The target was a bacterial AMMECR1 domain-containing protein.

Target sequence: MSFHFELTTVEKDYLQELARLSILQCFDANVILPKNVSERLKQPYGVFVTLKKQGQLRGCIGHIVGDRPITEAITQMAQSAAFQDPRFPPLTREEVAEIEVGISILSPLRPCIPDEIVPGRHGLLVRSGLHSGLLLPQVAVEYGWNRETFLSQTCRKAGMGADCWRKADVEIFCFEAVIF

Starting binder sequence: EEVLVLVIRADVPPDISEEEIEAILERTEALLEEHADESPEEFARRYQVPDDTFGPRSSDGEPELPTLADLRLREEEFDPETGILTFRFVRRRR

Predicted starting complex, target first:
């Protein structure tokens, strides 16, 4: 069963503008966020907000549990990516006009077995105890990974051995994403 | 005795320098101080870092959840094969 969460161009533009304006609002409290008129955007899915500057990663923070409306999650993740991603200094006001906003909306995680995984379609989360790691669907395509390599790299992301996905005590979840 | 409270993992370039790692640690510590009154669970929800951010709960099972106050770095680990930088923060049991 595929993830059938389709957004119009208007909805995508709205979410990207919402993200940008929510960042500007931290510099100027008089900034007014655009009102949501879409019931689809009230659904509680996980999201990642990716900020790029001149094609280079500038911040990326996500919330994988869908416990709040997409619009609320995007506002929060945009601000976290801009100011609270410790890989980068806090975004400056001047940088806001230079950033490119990318959004990933994630289906609910579901348990899966290795044979169900389709690189390029599915993202992965692997988990065991305090170890977990997540890779978005496009990562496998960007590196040309087959299914087993995708699983092994997700295990490594979790801080586990590359073959840990073969063990019964490792939980494997898959999801799909709408990325724009 | 020290209790693991928070684990932060970050994707970084495989060729990251020690100076860059130190800068990331400094910014991480500044964030922890800024949010010192929050629980690790509240912090994780605010930042939505991609990894498991919580250590094991105390066997005491108390409603007194730890805060981010008094955390100190116990371990810094960088895996150049994955590009993952990991910080493990602990506090002393009170």
């Amino acid at each position: 069963m595929s993830f059938h969460f389709e957004l119009t161009t208007v909805e995508k533009d709205y979410l990207q503008e919402l993200a940008r304006l929510s960042i500007l609002q931290c510099f100027d409290a008089n900034v007014i966020l655009p009102k949501n008129v879409s019931e689809r955007l009230k659904q509680p899915y996980g999201v990642f907000v990716t900020l790029k500057k001149q094609g280079q990663l500038r911040g990326c923070i996500g919330h994988i549990v869908g416990d709040r409306p997409i619009t609320e999650a995007i506002t929060q993740m945009a601000q976290s990516a801009a100011f609270q991603d410790p890989r980068f200094p806090p975004l400056t006001r001047e940088e806001v006009a230079e950033i490119e906003v990318g959004i990933s909306i994630l289906s609910p995680l579901r348990p899966c077995i290795p044979d169900e995984i389709v690189p390029g379609r599915h993202g992965l989360l692997v988990r065991s105890g305090l170890h977990s790691g997540l890779l978005l669907p496009q990562v496998a395509v960007e590196y040309g990974w087959n299914r087993e390599t995708f699983l092994s790299q997700t295990c490594r992301k979790a801080g586990m051995g590359a073959d840990c996905w073969r063990k019964a005590d490792v939980e494997i979840f898959c999801f799909e994403a709408v990325i724009f | 005795e020290e209790v693991l409270v928070l684990v932060i993992r970050a994707d970084v370039p495989p060729d990251i320098s020690e100076e860059e790692i130190e800068a990331i640690l400094e910014r991480t510590e500044a964030l922890l101080e800024e949010h010192a009154d929050e629980s690790p669970e509240e912090f994780a929800r605010r930042y939505q870092v991609p990894d498991d951010t919580f250590g094991p709960r105390s066997s005491d099972g108390e409603p007194e959840l730890p805060t981010l106050a008094d955390l100190r770095l116990r371990e810094e680990e960088f895996d150049p094969e994955t590009g993952i930088l990991t910080f493990r923060f602990v506090r002393r049991r009170r």

All structures here were computed, so every effect on binding is a prediction rather than a measurement.

The first candidate carried D52I in the binder's second strand, where the aspartate had only grazed target G129. It scored above the starting design and became the running best. I52 made no lasting contact in this model, so the benefit may have come from removing a charge or from isoleucine's preference for strands.

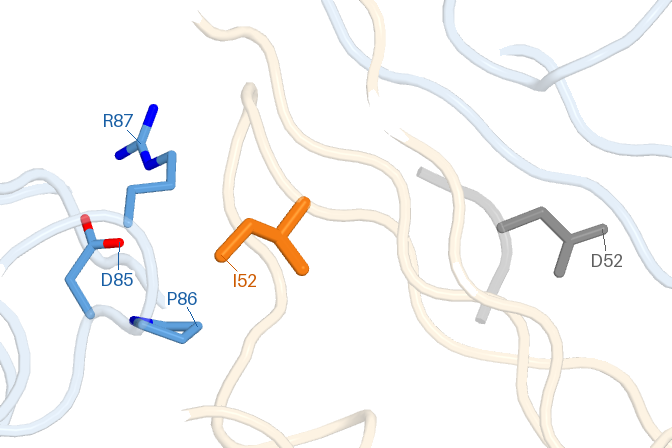
D52I near target D85, P86 and R87, with the old binder overlaid on the new pose (old side chain gray, new one orange, target residues blue). Here and below, any dashes link polar atoms that lie close in one sampled model; some don't hold up in repeat predictions, and the text doesn't count them.

R27I, in the first helix, replaced an arginine that hydrogen-bonded to the backbone of target P86 and F88 and lay against both residues and P89. The candidate scored far below the running best and could not be placed reliably on the target. Isoleucine's side chain cannot donate hydrogen bonds, so the binder probably lost an anchor on this loop.

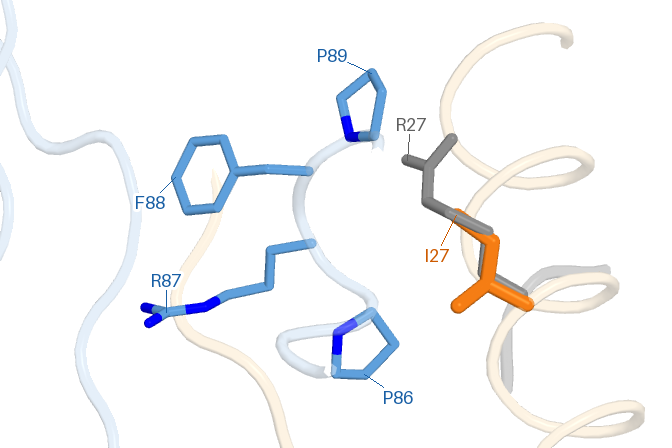
R27I, overlaid on the earlier design's pose, with target P86, R87, F88 and P89.

In the second helix, Y47L changed a tyrosine that rested on target I61 and Q84. It scored about level with the running best and was not kept. The leucine only brushed target I61, G62, S80 and Q84, but binder I84 gained a contact with target K157, which may have offset the looser fit.

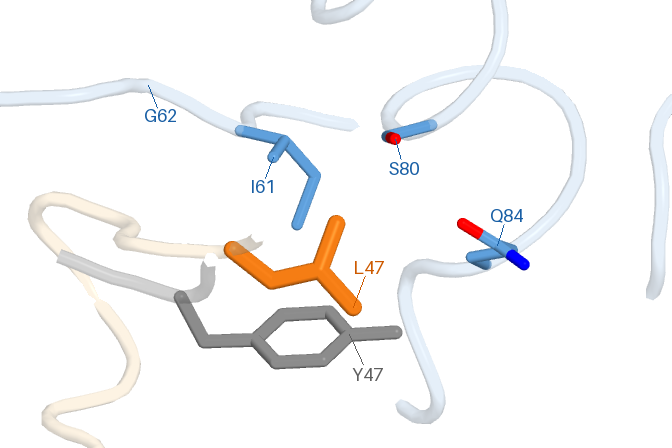
Y47L beside target I61, G62, S80 and Q84.

P50Y altered a binder loop proline that had no stable contact with the target at this stage. The candidate scored much the same as the running best, and proline stayed. Y50 leaned on target P86, the backbone of binder R45 hydrogen-bonded to target H63, and binder I84 met target K157. Binder Q48 lost its contact with H63, and the rearrangement apparently brought no net gain.

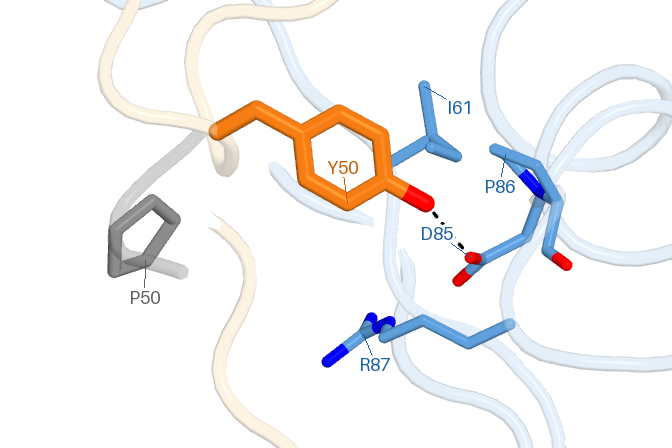
P50Y near target I61, D85, P86 and R87, with the old binder overlaid on the new pose.

R45Q removed the charge of a second-helix arginine that lightly touched target H63. Scoring on a par with the running best, it was set aside. Q45 made a backbone hydrogen bond to H63, and binder Y47 hydrogen-bonded to target Q84. Such bonds may add little when they merely replace bonds to water.

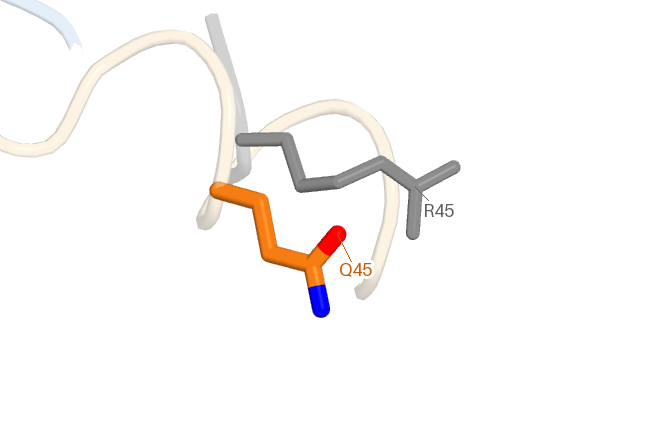
R45Q, with no target residue near enough to be drawn.

I24W put tryptophan in the first helix, where isoleucine had sat against target R87. This candidate scored far below the running best. No dependable binding arrangement emerged, which suggests that the large ring could not be accommodated beside the target loop.

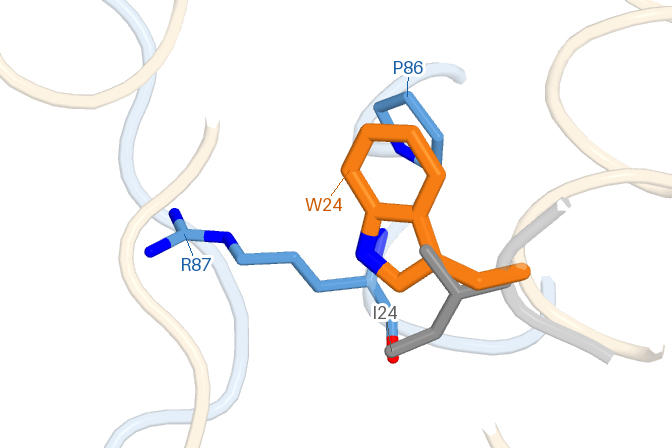
I24W beside target P86 and R87.

R27W exchanged the first-helix arginine, with its hydrogen bonds to the backbone of target P86 and F88, for an aromatic residue. It scored below the running best. The tryptophan lay along target P86, R87, F88 and P89 but lacked those bonds. Its broad surface probably made up part of the loss, which the smaller isoleucine could not do.

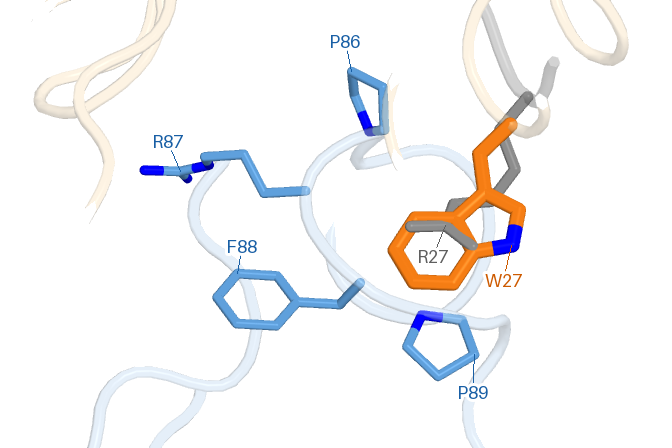
R27W with target P86, R87, F88 and P89.

A turn further along that helix, L31Y replaced a leucine nestled against target Q84 and P86. The result scored far below the running best. Y31 kept only the Q84 contact, and binder Q48 came away from target H63. The longer, rigid side chain may have fitted poorly, though these modest contact changes do not explain so large a drop.

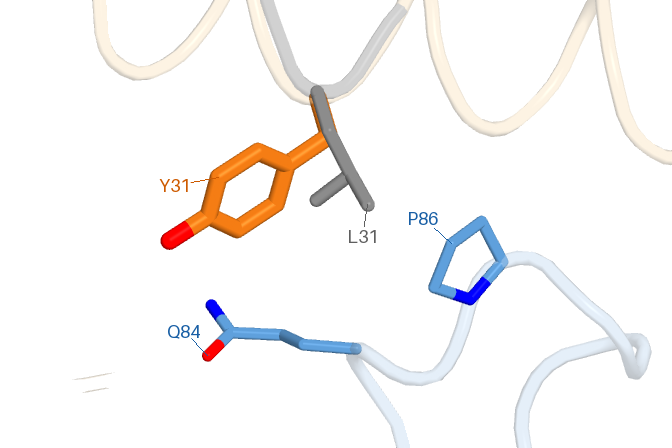
L31Y beside target Q84 and P86.

A10L enlarged a first-strand alanine that touched target R87. It scored above the running best and was carried forward with D52I. L10 still met R87, and binder T53 gained a hydrogen bond to the backbone of target L130. Leucine plausibly covered more of the arginine's nonpolar stem than a methyl group could.

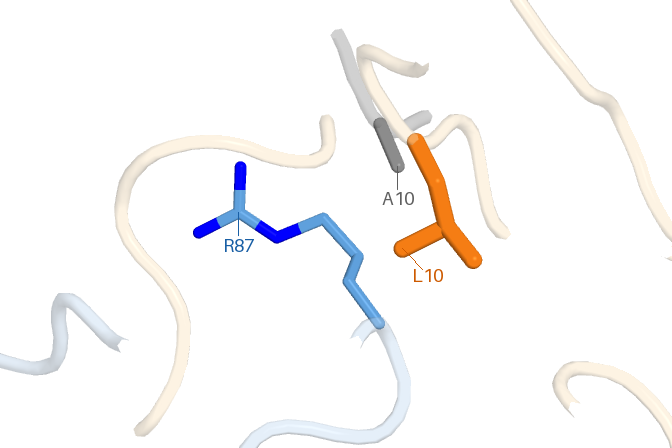
A10L beside target R87.

V49S introduced a hydroxyl into a binder loop, where valine had made glancing contact with target C60 and R87. The candidate scored about even with the running best and was not adopted. S49 hydrogen-bonded to the C60 backbone and touched target I61. Binder L4 reached target L130, and binder R9 lay against target A158 and bonded to its backbone, while binder L31 left target P86. The cost of taking polar groups out of water may have cancelled the gains.

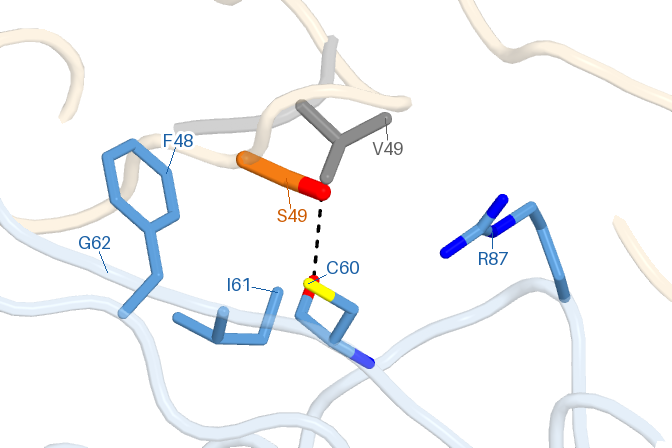
V49S among target F48, C60, I61, G62 and R87, with the old binder overlaid on the new pose.

In the second strand, P56V replaced a proline that just reached target L130. This candidate scored above the running best and took its place, retaining D52I and A10L. V56 itself only skimmed target G129 and L130, but binder L4 and V7 now pressed on L130 and binder R9 hydrogen-bonded to its backbone. Binder T53 lost its hold on L130, and binder L31 parted from target P86. Valine suits strands and restores the backbone NH that proline lacks, so it probably helped indirectly, by changing how the sheet sat.

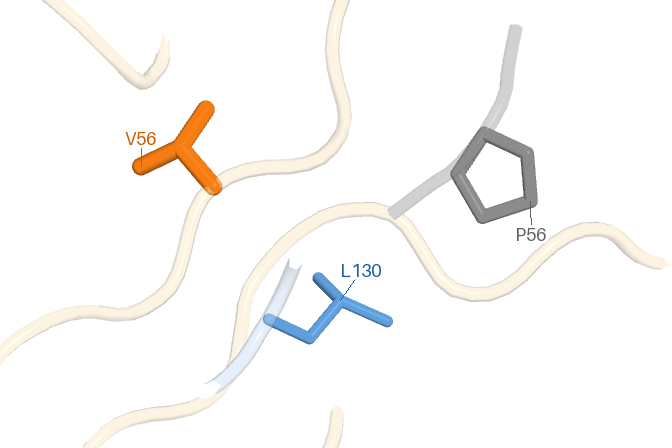
P56V near target L130, with the old binder overlaid on the new pose.

R27I was then tried on this updated binder, whose arginine still bonded to the backbone of target P86 and F88 and touched P89. It scored far below the running best, again without a trustworthy placement on the target. The new strand contacts evidently could not stand in for the arginine.

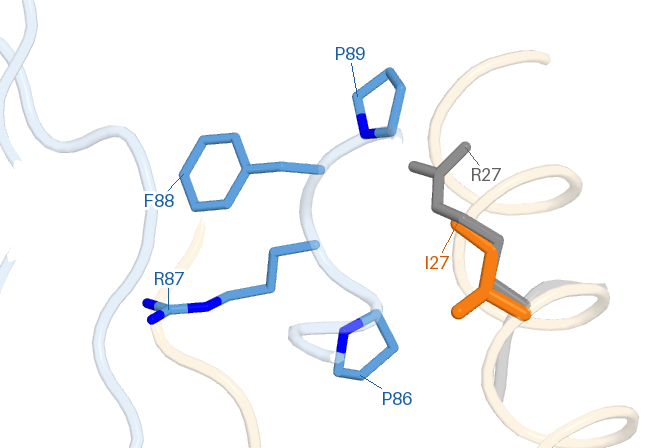
R27I in the updated binder, overlaid on the earlier design's pose, with target P86, R87, F88 and P89.

D11Q neutralized a first-strand aspartate that formed a salt bridge with target K157. It scored roughly level with the running best, so aspartate remained. Q11 had only faint contact with target R87 and K157, but binder D51 now paired with K157, perhaps compensating for the lost bridge.

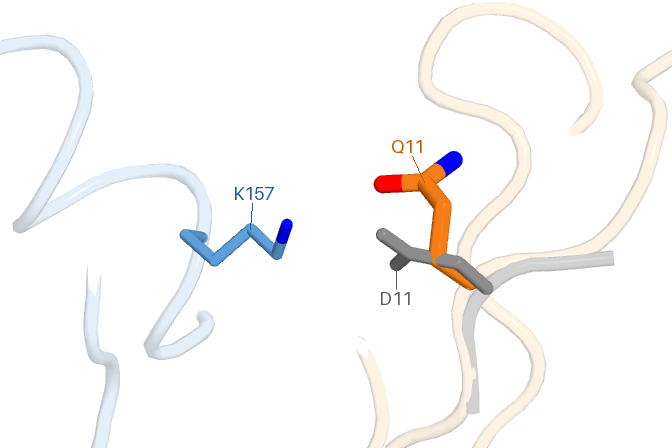
D11Q beside target K157.

Y47F took the hydroxyl off the second-helix tyrosine, which in the running best rested on target I61. The two designs scored alike, and tyrosine was retained. F47 kept the I61 contact. Together with the earlier leucine, this suggested that a sizeable nonpolar side chain was enough here.

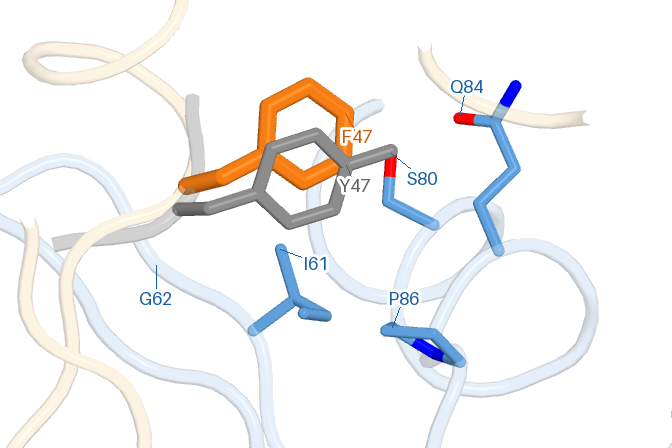
Y47F with target I61, G62, S80, Q84 and P86.

L31S shortened the first-helix leucine, which by now lay against target Q84 alone. The candidate scored below the running best. Serine held no persistent contact with the target and was probably too short to reach it. Since tyrosine had also fared poorly, the position seemed to prefer a medium-sized aliphatic side chain.

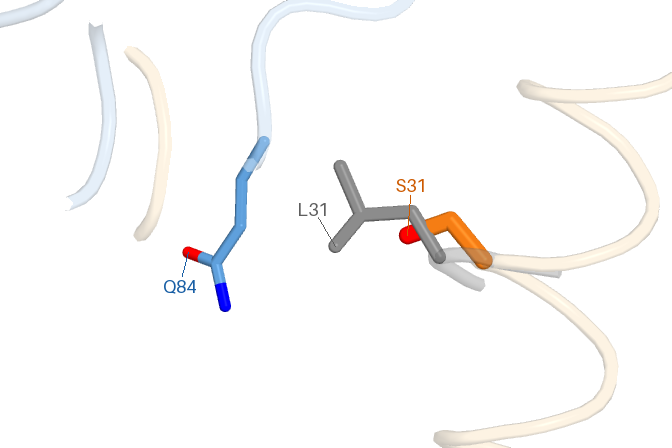
L31S near target Q84.

R45E reversed the charge of the second-helix arginine, then in slight contact with target H63 and I64. It scored neither clearly above nor below the running best and was not kept. E45 settled against target V65, while binder R9, I52 and T53 picked up contacts with target G159, P86 and G133, respectively. With arginine, glutamine and glutamate faring similarly, charge appeared to matter little here.

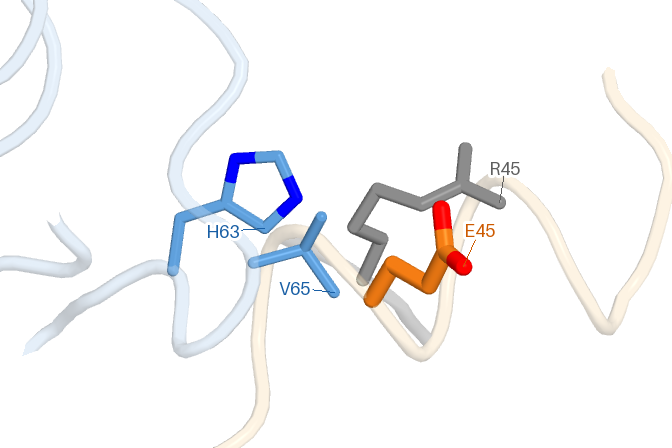
R45E near target H63 and V65.

The best design overall combined D52I, A10L and P56V. It scored far above the starting design, and its interface was predicted with confidence.

Final binder sequence: EEVLVLVIRLDVPPDISEEEIEAILERTEALLEEHADESPEEFARRYQVPDITFGVRSSDGEPELPTLADLRLREEEFDPETGILTFRFVRRRR

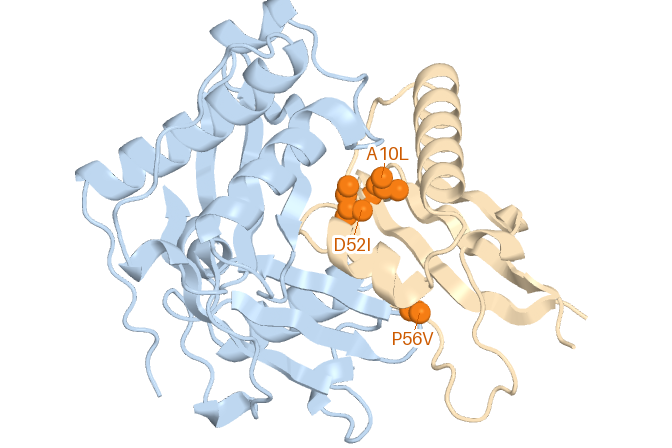
The whole final complex, with the target pale blue, the binder pale orange, and the side chains from D52I, A10L and P56V as orange spheres.

The predictions favored a binder that held the target loop from P86 to P89. That meant arginine at binder position 27 to hydrogen-bond to the loop's backbone, and aliphatic side chains at 10, 24 and 52 around target R87, which also formed a salt bridge with binder D51 in the final model. Leucine was preferred at binder position 31, against target Q84. Valine was favored over proline at binder position 56, and came with a second patch in which binder L4, V7, R9 and T53 engaged target L130 to S132. Binder V49 and P50 covered a largely nonpolar surface around target F48, although each tolerated the substitution tried.

The changes to avoid, by these predictions, were replacing binder R27, placing bulky aromatics at 24 or 31, and shrinking 31 to serine. Binder position 47 accepted tyrosine, phenylalanine or leucine, and neither 11 nor 45 needed its original charge. Extra hydrogen bonds around binder positions 45 and 49 did not by themselves improve predicted binding.